Q: What is the target?

A: It is coenzyme PQQ synthesis protein D from *Metabacillus litoralis*, a small protein from the pathway that makes the redox cofactor PQQ. The sequence used here may be only one domain of it.

Target sequence: MKQITLQSVITGKKEIVAADMDGETVMMGIETGKYYNLGKMGGVIWTLVEQPVSVEAVIEQLLGKYEVTRRQCEEEVLSFLNSLDKEGLLEVQ

Q: What is the binder, and where does it sit?

A: It is a nanobody, a single antibody domain whose three CDR loops usually do most of the gripping. Residues are numbered sequentially along each chain shown, not by an antibody scheme.

Starting binder: QVQLQESGGGLVQAGGSLRLSCAASGSNLSKAFMGWYRQAPGKQREFVAISARDYIRYAGSVKGRFTISRDNAKNTVYLQMNSLEPEDTAVYYCNVAIRYDQYWGQGTQVTVSA

Computed backbone of the complex, before any changes:
């Protein structure tokens, strides 16, 4: 229903348990029992959304840390966040 | 490949106790998420308890009555169920998740009579 944009403010759902597993982030939705492996970069993004944050702020932090173009970063972050939202793993303000 | 063997279910009167076990075969599962879910007839599968590293959580309806524990040397997770109520009647499923894989047991029936 609500589409995530650069201006969206998002937070990861609290009914999730996450852990590091050999450099990748794994997660389980406690109530659903669904299990996800976010990989390395997905895990970094998940850490950034522990508290409410705009997508734009997430992108700025990633651009300061990794050698990627803004366009590529925006496309990949939005795609990833939309996937999380589709799974019910995000709160969008 | 992980295979799960659940045991310990059965018929018990209200107020009684049961201990469920779920033994997982395979490699070291000390880092795995291990937990219990249950499904009563006509209802959706619901969360009971989970043990993941240092994280333990219980459903509100069983907190204080059920205790999850694990023996990593045996790759086994347990559910001690005390003060059982008829509403606890369900098929109980073991869940093990590690890395890219998630496994569910076949389920063990727990029936609590009034």
């Amino acid at each position: 229903m609500k589409q995530i944009t650069l201006q969206s403010v998002i937070t990861g759902k609290k009914e999730i348990v996450a852990a590091d597993m050999d450099g990748e982030t794994v997660m389980m939705g406690i109530e659903t029992g669904k299990y996800y492996n976010l990989g390395k970069m997905g895990g970094v993004i998940w850490t950034l959304v522990e508290q409410p944050v705009s997508v734009e702020a997430v992108i700025e932090q990633l651009l300061g840390k990794y050698e990627v173009t803004r366009r590529q970063c925006e496309e990949e972050v939005l795609s990833f966040l939309n996937s999380l939202d589709k799974e019910g793993l995000l709160e969008v303000q | 490949q992980v295979q799960l063997q659940e045991s310990g279910g059965g018929l018990v009167q209200a107020g009684g106790s049961l201990r469920l076990s779920c033994a997982a075969s395979g490699s070291n599962l000390s880092k795995a998420f291990m937990g219990w879910y249950r499904q009563a007839p006509g209802k959706q599968r619901e969360f009971v308890a989970i043990s993941a590293r240092d994280y333990i959580r219980y459903a509100g309806s069983v907190k204080g009555r059920f205790t999850i524990s694990r023996d990593n040397a045996k790759n086994t997770v347990y559910l001690q169920m005390n003060s059982l109520e008829p509403e606890d009647t369900a098929v109980y499923y073991c869940n093990v998740a590690i890395r890219y894989d998630q496994y569910w047991g076949q389920g063990t029936q727990v029936t609590v009579s009034a």

The site is mostly target strands, covering Ile16 to Met21, Glu24 to Met28 and Gly33 to Asn37, with nearby loops. It offers a nonpolar surface (Val17, Ala18, Ala19, Val26, Met27, Met28), an acidic patch (Asp22, Glu24) and exposed backbone around Gly33 and Tyr35. The poses and the binding effects alike come from computation; nothing here was measured in a laboratory. Each candidate is compared with the baseline, the best design so far.

## Candidate 1: R99P and Y100H

Q: If the binder carries R99P and Y100H, both in CDR3, is it predicted to hold onto the target more firmly?

A: No, far less firmly by prediction, so the baseline stays. In the baseline, Arg99 forms a salt bridge with target Asp22, contacts Met21, and makes backbone hydrogen bonds to Tyr35 and Asn37. Pro99 keeps only a contact with Tyr35. Tyr100 hydrogen-bonds to Glu24 and touches Asn37, while His100 has no steady contact. Losing Arg99's positive charge beside an acidic patch probably matters, but the pair doesn't separate the two swaps.

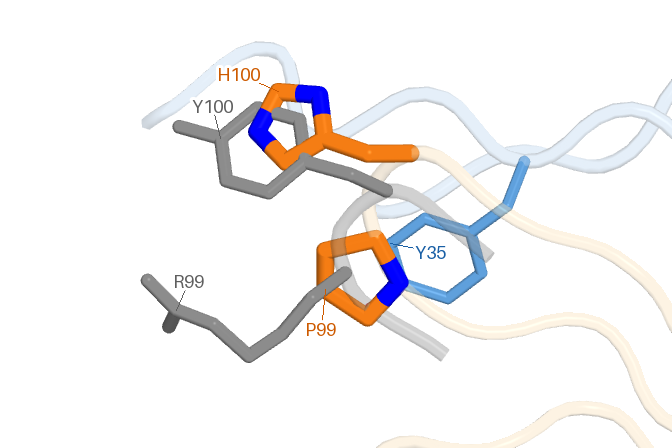
R99P and Y100H, with the old binder laid onto the new pose: old side chains gray, new ones orange, and target Tyr35 blue. Only one of the repeated predictions is pictured each time, with dashes for its possible hydrogen bonds; the description keeps to bonds found in a majority of the models.

## Candidate 2: R53A

Q: Could you let me know whether R53A, in CDR2, is predicted to hurt the interaction with the target?

A: It probably doesn't; predicted binding stays about the same, and the baseline is kept. Arg53 lies against target Ala19 and its side chain hydrogen-bonds to the backbone of Asp20. Ala53 loses that bond and only grazes Ala19. The inference is that this polar contact at the edge contributes little in this design.

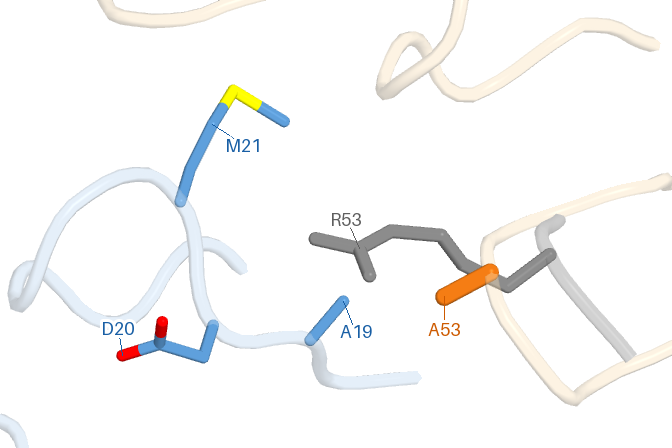
R53A, drawn with target residues Ala19, Asp20 and Met21.

## Candidate 3: D101G

Q: I would appreciate knowing whether the D101G swap, in CDR3, tends to improve or spoil predicted binding.

A: It tends to improve it, and this design becomes the new baseline. Asp101 has only a slight contact with target Tyr35, whereas Gly101 makes a backbone hydrogen bond to it. Ile98 gains a backbone bond to Tyr35 too, and Phe33 picks up Met21 while letting go of Tyr35. Removing a charged side chain that does little may let the loop sit closer to this strand.

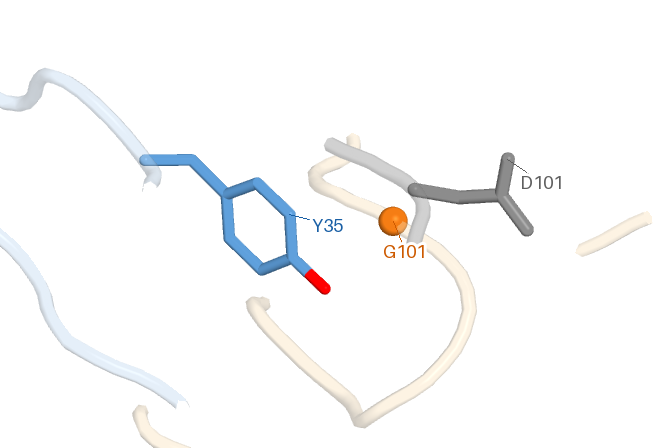
D101G, drawn with target Tyr35.

## Candidate 4: F33W and Y55D

Q: Is the interaction predicted to be reinforced by F33W in CDR1 together with Y55D in CDR2?

A: No, it is likely undermined, and by a large margin; the baseline stays. Trp33 keeps most of Phe33's nonpolar contacts, missing only Ala19. Tyr55 rests on target Val17 and Ile30, but Asp55 scarcely meets Val17. Gly101 also loses its backbone bond to Tyr35, while Arg57 gains a bond to the backbone of Ile16. A charged Asp suits nonpolar neighbors poorly, which may contribute, though the swaps aren't tested apart.

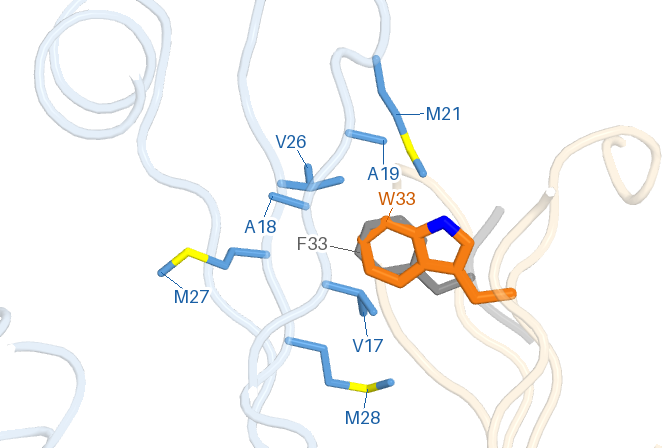
F33W, drawn with target residues Val17, Ala18, Ala19, Met21, Val26, Met27 and Met28.

## Candidate 5: F33V and Q102A

Q: Do F33V in CDR1 and Q102A in CDR3 cost anything in predicted binding?

A: Yes, some binding is predicted to be lost, and the baseline stays. Phe33 spans seven target residues from Val17 to Met28; Val33 reaches only Met28. Gln102 hydrogen-bonds to the backbone of Gly33, and Ala102 can't, though it still touches Tyr35. Both swaps shorten a side chain that is in use, so either or both could be responsible.

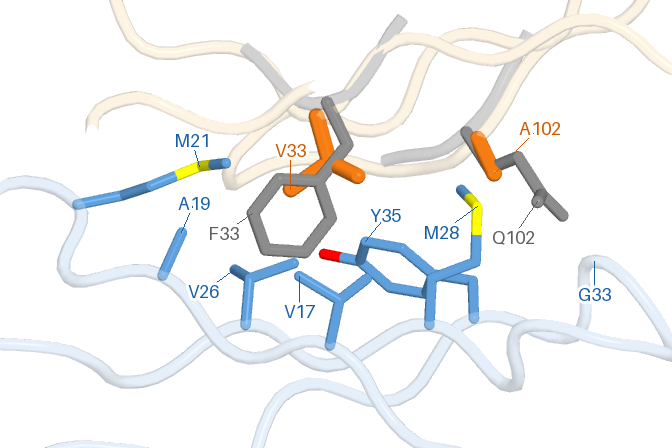
F33V and Q102A, drawn with target residues Val17, Ala19, Met21, Val26, Met28, Gly33 and Tyr35.

## Candidate 6: A52W and Q102W

Q: With A52W in CDR2 and Q102W in CDR3, is the binder predicted to grip the target more firmly?

A: No, far less firmly by prediction, so the baseline is unchanged. Ala52 makes only slight contact with Val17, while Gln102 holds the backbone of Gly33 and touches Tyr35. With both Trp residues in place, the model doesn't settle on a trustworthy arrangement, so the new contacts can't explain the result. Two much larger side chains may simply be hard to fit.

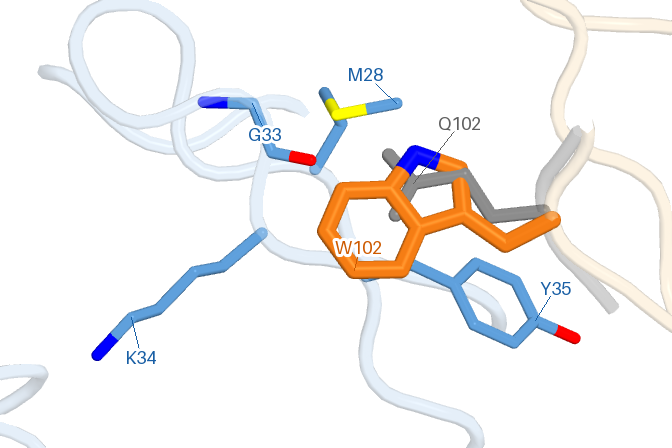
Q102W, drawn with target residues Met28, Gly33, Lys34 and Tyr35.

## Candidate 7: Y100H

Q: Is Y100H, in CDR3 and this time on its own, likely to hurt the predicted interaction?

A: No, it probably stays about the same, and the baseline is kept. In the current baseline Tyr100 no longer bonds to Glu24 and only brushes target Tyr35; His100 does likewise. A side chain with so little contact probably has little to lose.

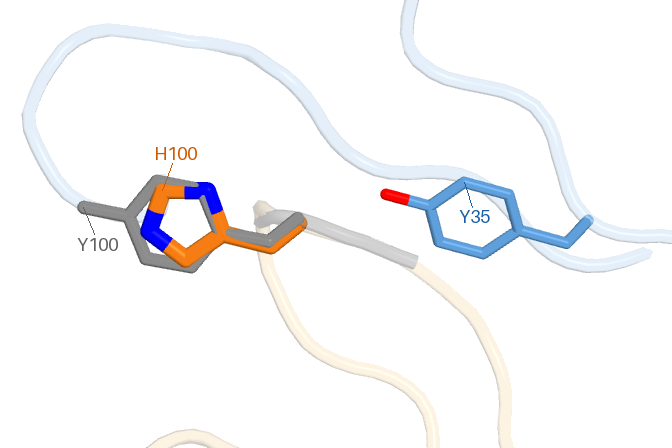
Y100H, drawn with target Tyr35.

## Candidate 8: N95Y

Q: Does the N95Y swap, in CDR3, tend to improve or spoil predicted binding?

A: It tends to spoil it, and badly; the baseline stays. Asn95 has only slight contact with target Met28. Tyr95 rests on Met28 and its side chain hydrogen-bonds to the backbone of Gly33, which looks like a gain. Yet Gln102 loses its own bond to that same backbone. The bulky newcomer may displace Gln102, but the contacts alone don't account for so large a drop.

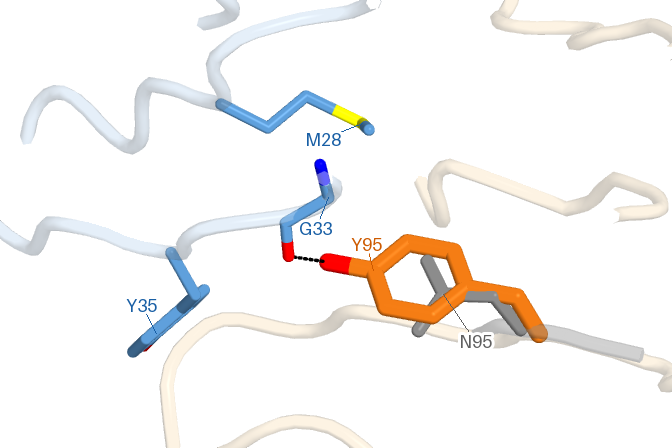
N95Y, drawn with target residues Met28, Gly33 and Tyr35.

## Candidate 9: F33L and R99T

Q: Is predicted binding likely to be reinforced by F33L in CDR1 and R99T in CDR3?

A: No, it is likely undermined, so the baseline remains. Leu33 keeps Val17, Ala19 and Met28 but gives up Ala18, Met21, Val26 and Met27. Thr99 retains the backbone bonds to Tyr35 and Asn37, yet loses Arg99's salt bridge with Glu24. An uncharged Thr can't replace that attraction, a plausible part of the loss, though Leu33 may share the blame.

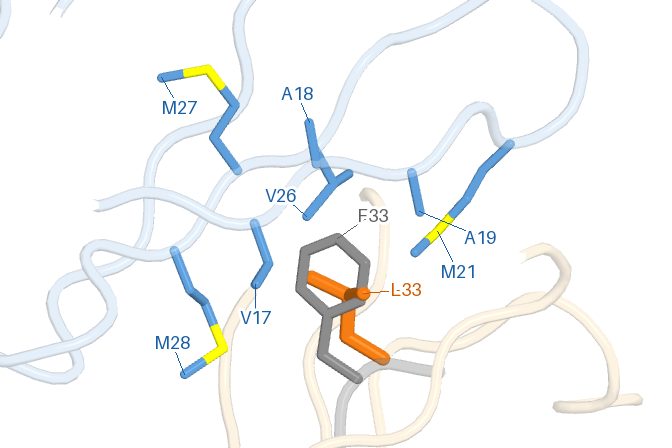
F33L, drawn with target residues Val17, Ala18, Ala19, Met21, Val26, Met27 and Met28.

## Candidate 10: A52V and N95V

Q: Do A52V in CDR2 and N95V in CDR3 cost anything in predicted binding?

A: No, binding is predicted to improve, and this design becomes the new baseline. Val95 settles against target Met28, where Asn95 made only slight contact. Val52 lightly touches Val17 and Ala19, where Ala52 touched only Val17. Phe47 loses Glu31 and Tyr55 loses Ile30. A nonpolar side chain facing Met28 is a sensible match, but the two swaps arrive together and share the credit.

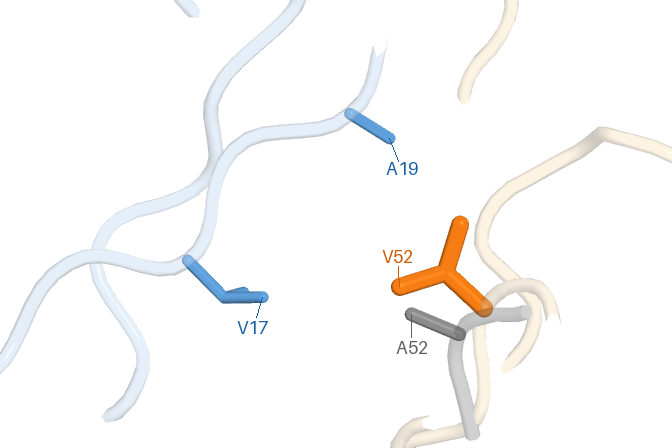
A52V, drawn with target residues Val17 and Ala19.

## Candidate 11: K31S

Q: Given K31S in CDR1, is the binder predicted to hold on more firmly?

A: No, about as firmly as before, so the baseline stays. Lys31 lightly touches target Met21 and Asp22; Ser31 keeps only the touch on Met21. Phe33 also loses Met27. Lys31's charge lies near Asp22 but forms no salt bridge, which may be why its loss goes unnoticed.

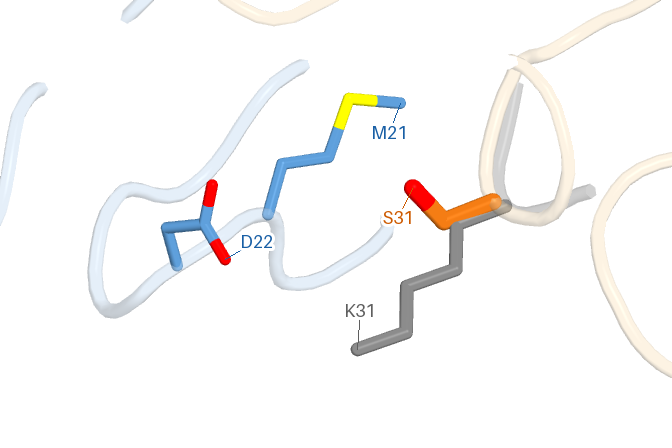
K31S, drawn with target residues Met21 and Asp22.

## Candidate 12: A32G, I50L, Y55A and A97Y

Q: Are A32G in CDR1, I50L and Y55A in CDR2, and A97Y in CDR3 likely to hurt the predicted interaction?

A: Yes, they likely hurt it a great deal, and the baseline stays. Gly32 and Leu50 keep the contacts of Ala32 and Ile50. Ala55 loses Tyr55's hold on target Val17. Tyr97 adds contact with Gly33 and a side-chain bond to its backbone, but Gln102 loses its bond there and Val95 leaves Met28. Crowding by the larger Tyr97 is one possible reason; four swaps at once leave the cause open.

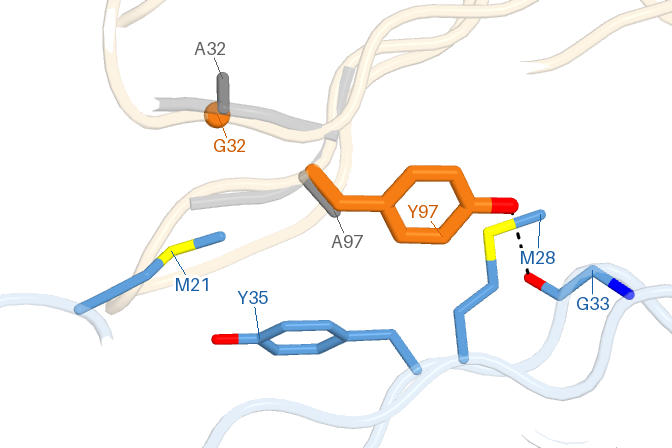
A97Y and A32G, drawn with target residues Met21, Met28, Gly33 and Tyr35.

## Candidate 13: S30R, A32V, A97G and R99L

Q: Do S30R and A32V in CDR1, with A97G and R99L in CDR3, tend to improve or spoil predicted binding?

A: They tend to spoil it, by a large margin, and the baseline is kept. Arg30 and Val32 both gain contact with target Met21. Gly97 loses Met28 and barely meets Tyr35. Leu99 still touches Met21 but loses the salt bridge with Glu24 and the backbone bond to Tyr35. Putting a nonpolar side chain beside acidic residues is a likely weakness, though not an isolated one.

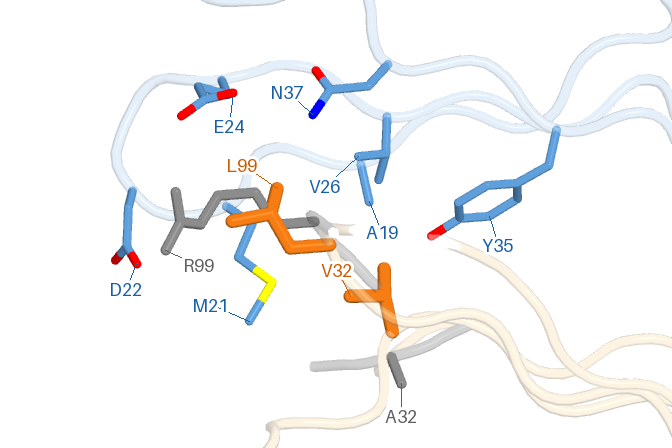
R99L and A32V, drawn with target residues Ala19, Met21, Asp22, Glu24, Val26, Tyr35 and Asn37.

## Candidate 14: R99K and G101M

Q: Is the interaction predicted to be reinforced by R99K and G101M, both in CDR3?

A: No, it is likely undermined, so the baseline stays. Lys99 keeps the positive charge, with salt bridges to target Asp22 and Glu24, and both backbone bonds. Met101, however, loses Gly101's backbone bond to Tyr35, and Phe33 drops Ala18, Ala19 and Met21. The larger side chain at 101 may disturb the loop, but the pair can't prove it.

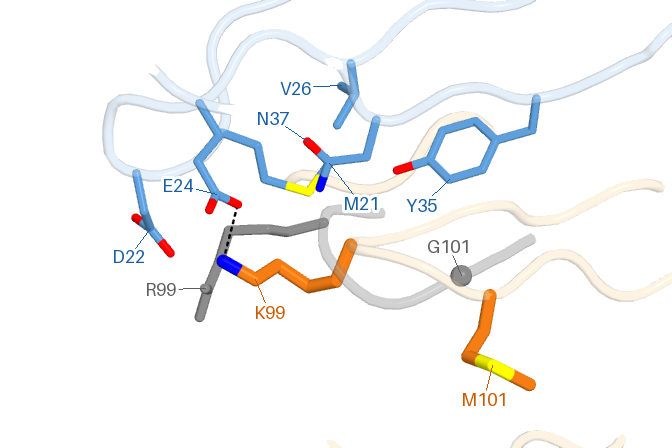
R99K and G101M, drawn with target residues Met21, Asp22, Glu24, Val26, Tyr35 and Asn37.

## Candidate 15: K31S, F33M, I98T and Y100R

Q: Do K31S and F33M in CDR1, with I98T and Y100R in CDR3, cost anything in predicted binding?

A: No, they are predicted to gain binding, and this design becomes the new baseline. Met33 covers Val17, Ala18, Ala19, Val26 and Met27, giving up Met21 and Met28. Thr98 keeps the backbone bond to Tyr35, and Ser31 and Arg100 make only slight contacts. Tyr37, in the framework, gains a side-chain bond to the backbone of Gly29. Met is nonpolar and suits this surface, but the contacts don't show which swap brings the gain.

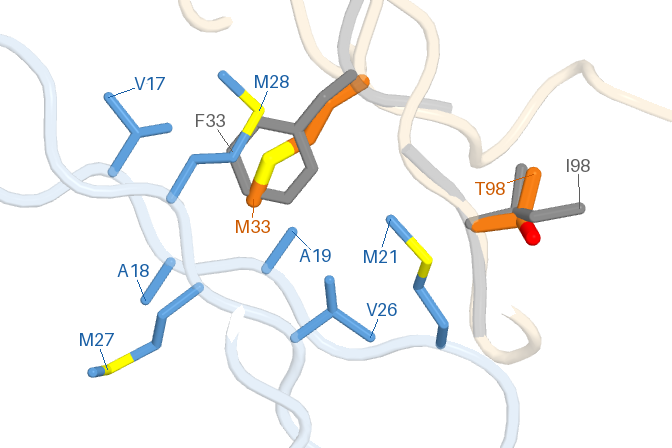
F33M and I98T, drawn with target residues Val17, Ala18, Ala19, Met21, Val26, Met27 and Met28.

## Candidate 16: G101A

Q: Is the binder predicted to hold the target more firmly with G101A, in CDR3?

A: No, about as firmly as before, and the baseline stays. Ala101 makes the same backbone hydrogen bond to target Tyr35 as Gly101. Ala is small and uncharged too, so it probably fits equally well.

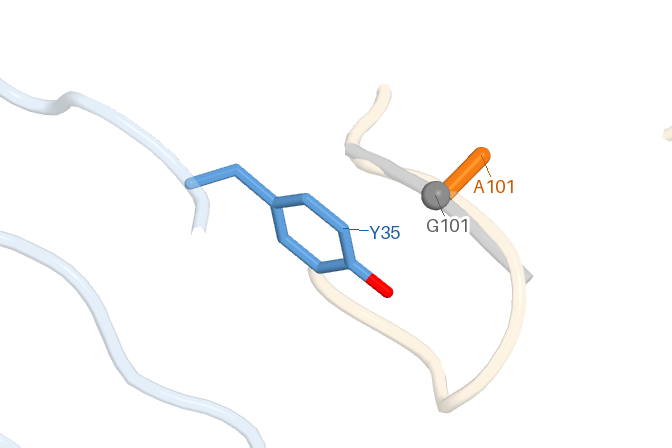
G101A, drawn with target Tyr35.

## Candidate 17: S31N, A32K, V95S and R99K

Q: Are S31N and A32K in CDR1, with V95S and R99K in CDR3, likely to hurt the predicted interaction?

A: Yes, they likely hurt it, and the baseline is unchanged. Asn31 and Lys32 still only graze target Met21. Ser95 loses most of Val95's contact with Met28, Lys99 keeps the salt bridge with Asp22 but not Glu24, and Tyr37 loses its bond to Gly29. A polar Ser is a poorer partner for Met28, a plausible contributor among four swaps.

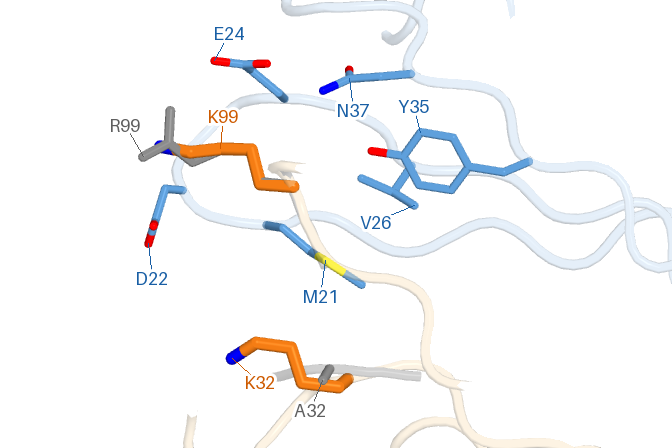
R99K and A32K, drawn with target residues Met21, Asp22, Glu24, Val26, Tyr35 and Asn37.

## The final design

Q: Which design is best overall?

A: The one from candidate 15, predicted to bind far better than the starting binder. It carries K31S, F33M, A52V, N95V, I98T, Y100R and D101G.

Final binder: QVQLQESGGGLVQAGGSLRLSCAASGSNLSSAMMGWYRQAPGKQREFVAISVRDYIRYAGSVKGRFTISRDNAKNTVYLQMNSLEPEDTAVYYCVVATRRGQYWGQGTQVTVSA

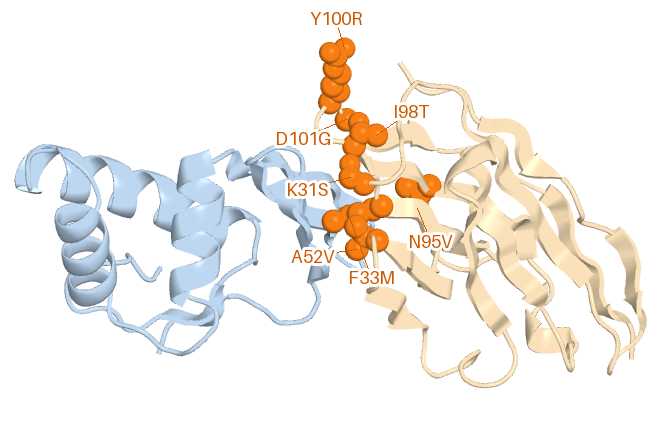
The whole final complex, with the target pale blue, the binder pale orange, and the side chains that differ from the start shown as orange spheres.

## What this target wants

Q: What do the predictions favor in a binder for this site?

A: They favor a sizable nonpolar side chain at 33, facing Val17 to Ala19 and Val26 to Met27. Phe and Met both serve; Val and Leu do worse, though always alongside another swap. At 95 they favor a modest nonpolar residue such as Val against Met28. Tyr there is strongly disfavored even alone, and Ser appears only in a losing group.

At 99, a positive charge suits Asp22 and Glu24. Arg is the safest choice: Pro, Thr and Leu all lose the salt bridge and fare worse in company, and Lys is never tested alone. At 101, small and uncharged works, with Gly and Ala equivalent and Asp poorer; Met is doubtful. Gln102 is worth keeping for its bond to the backbone of Gly33, and Tyr55 for its contact with Val17, although neither is tested alone.

Positions 31, 53 and 100 look tolerant, since K31S, R53A and Y100H each change little on their own. What to avoid is bulk that may crowd the Gly33 contact, and the loss of positive charge beside the acidic patch. A new contact is no guarantee either: Tyr95 gains two and is still predicted to bind far worse.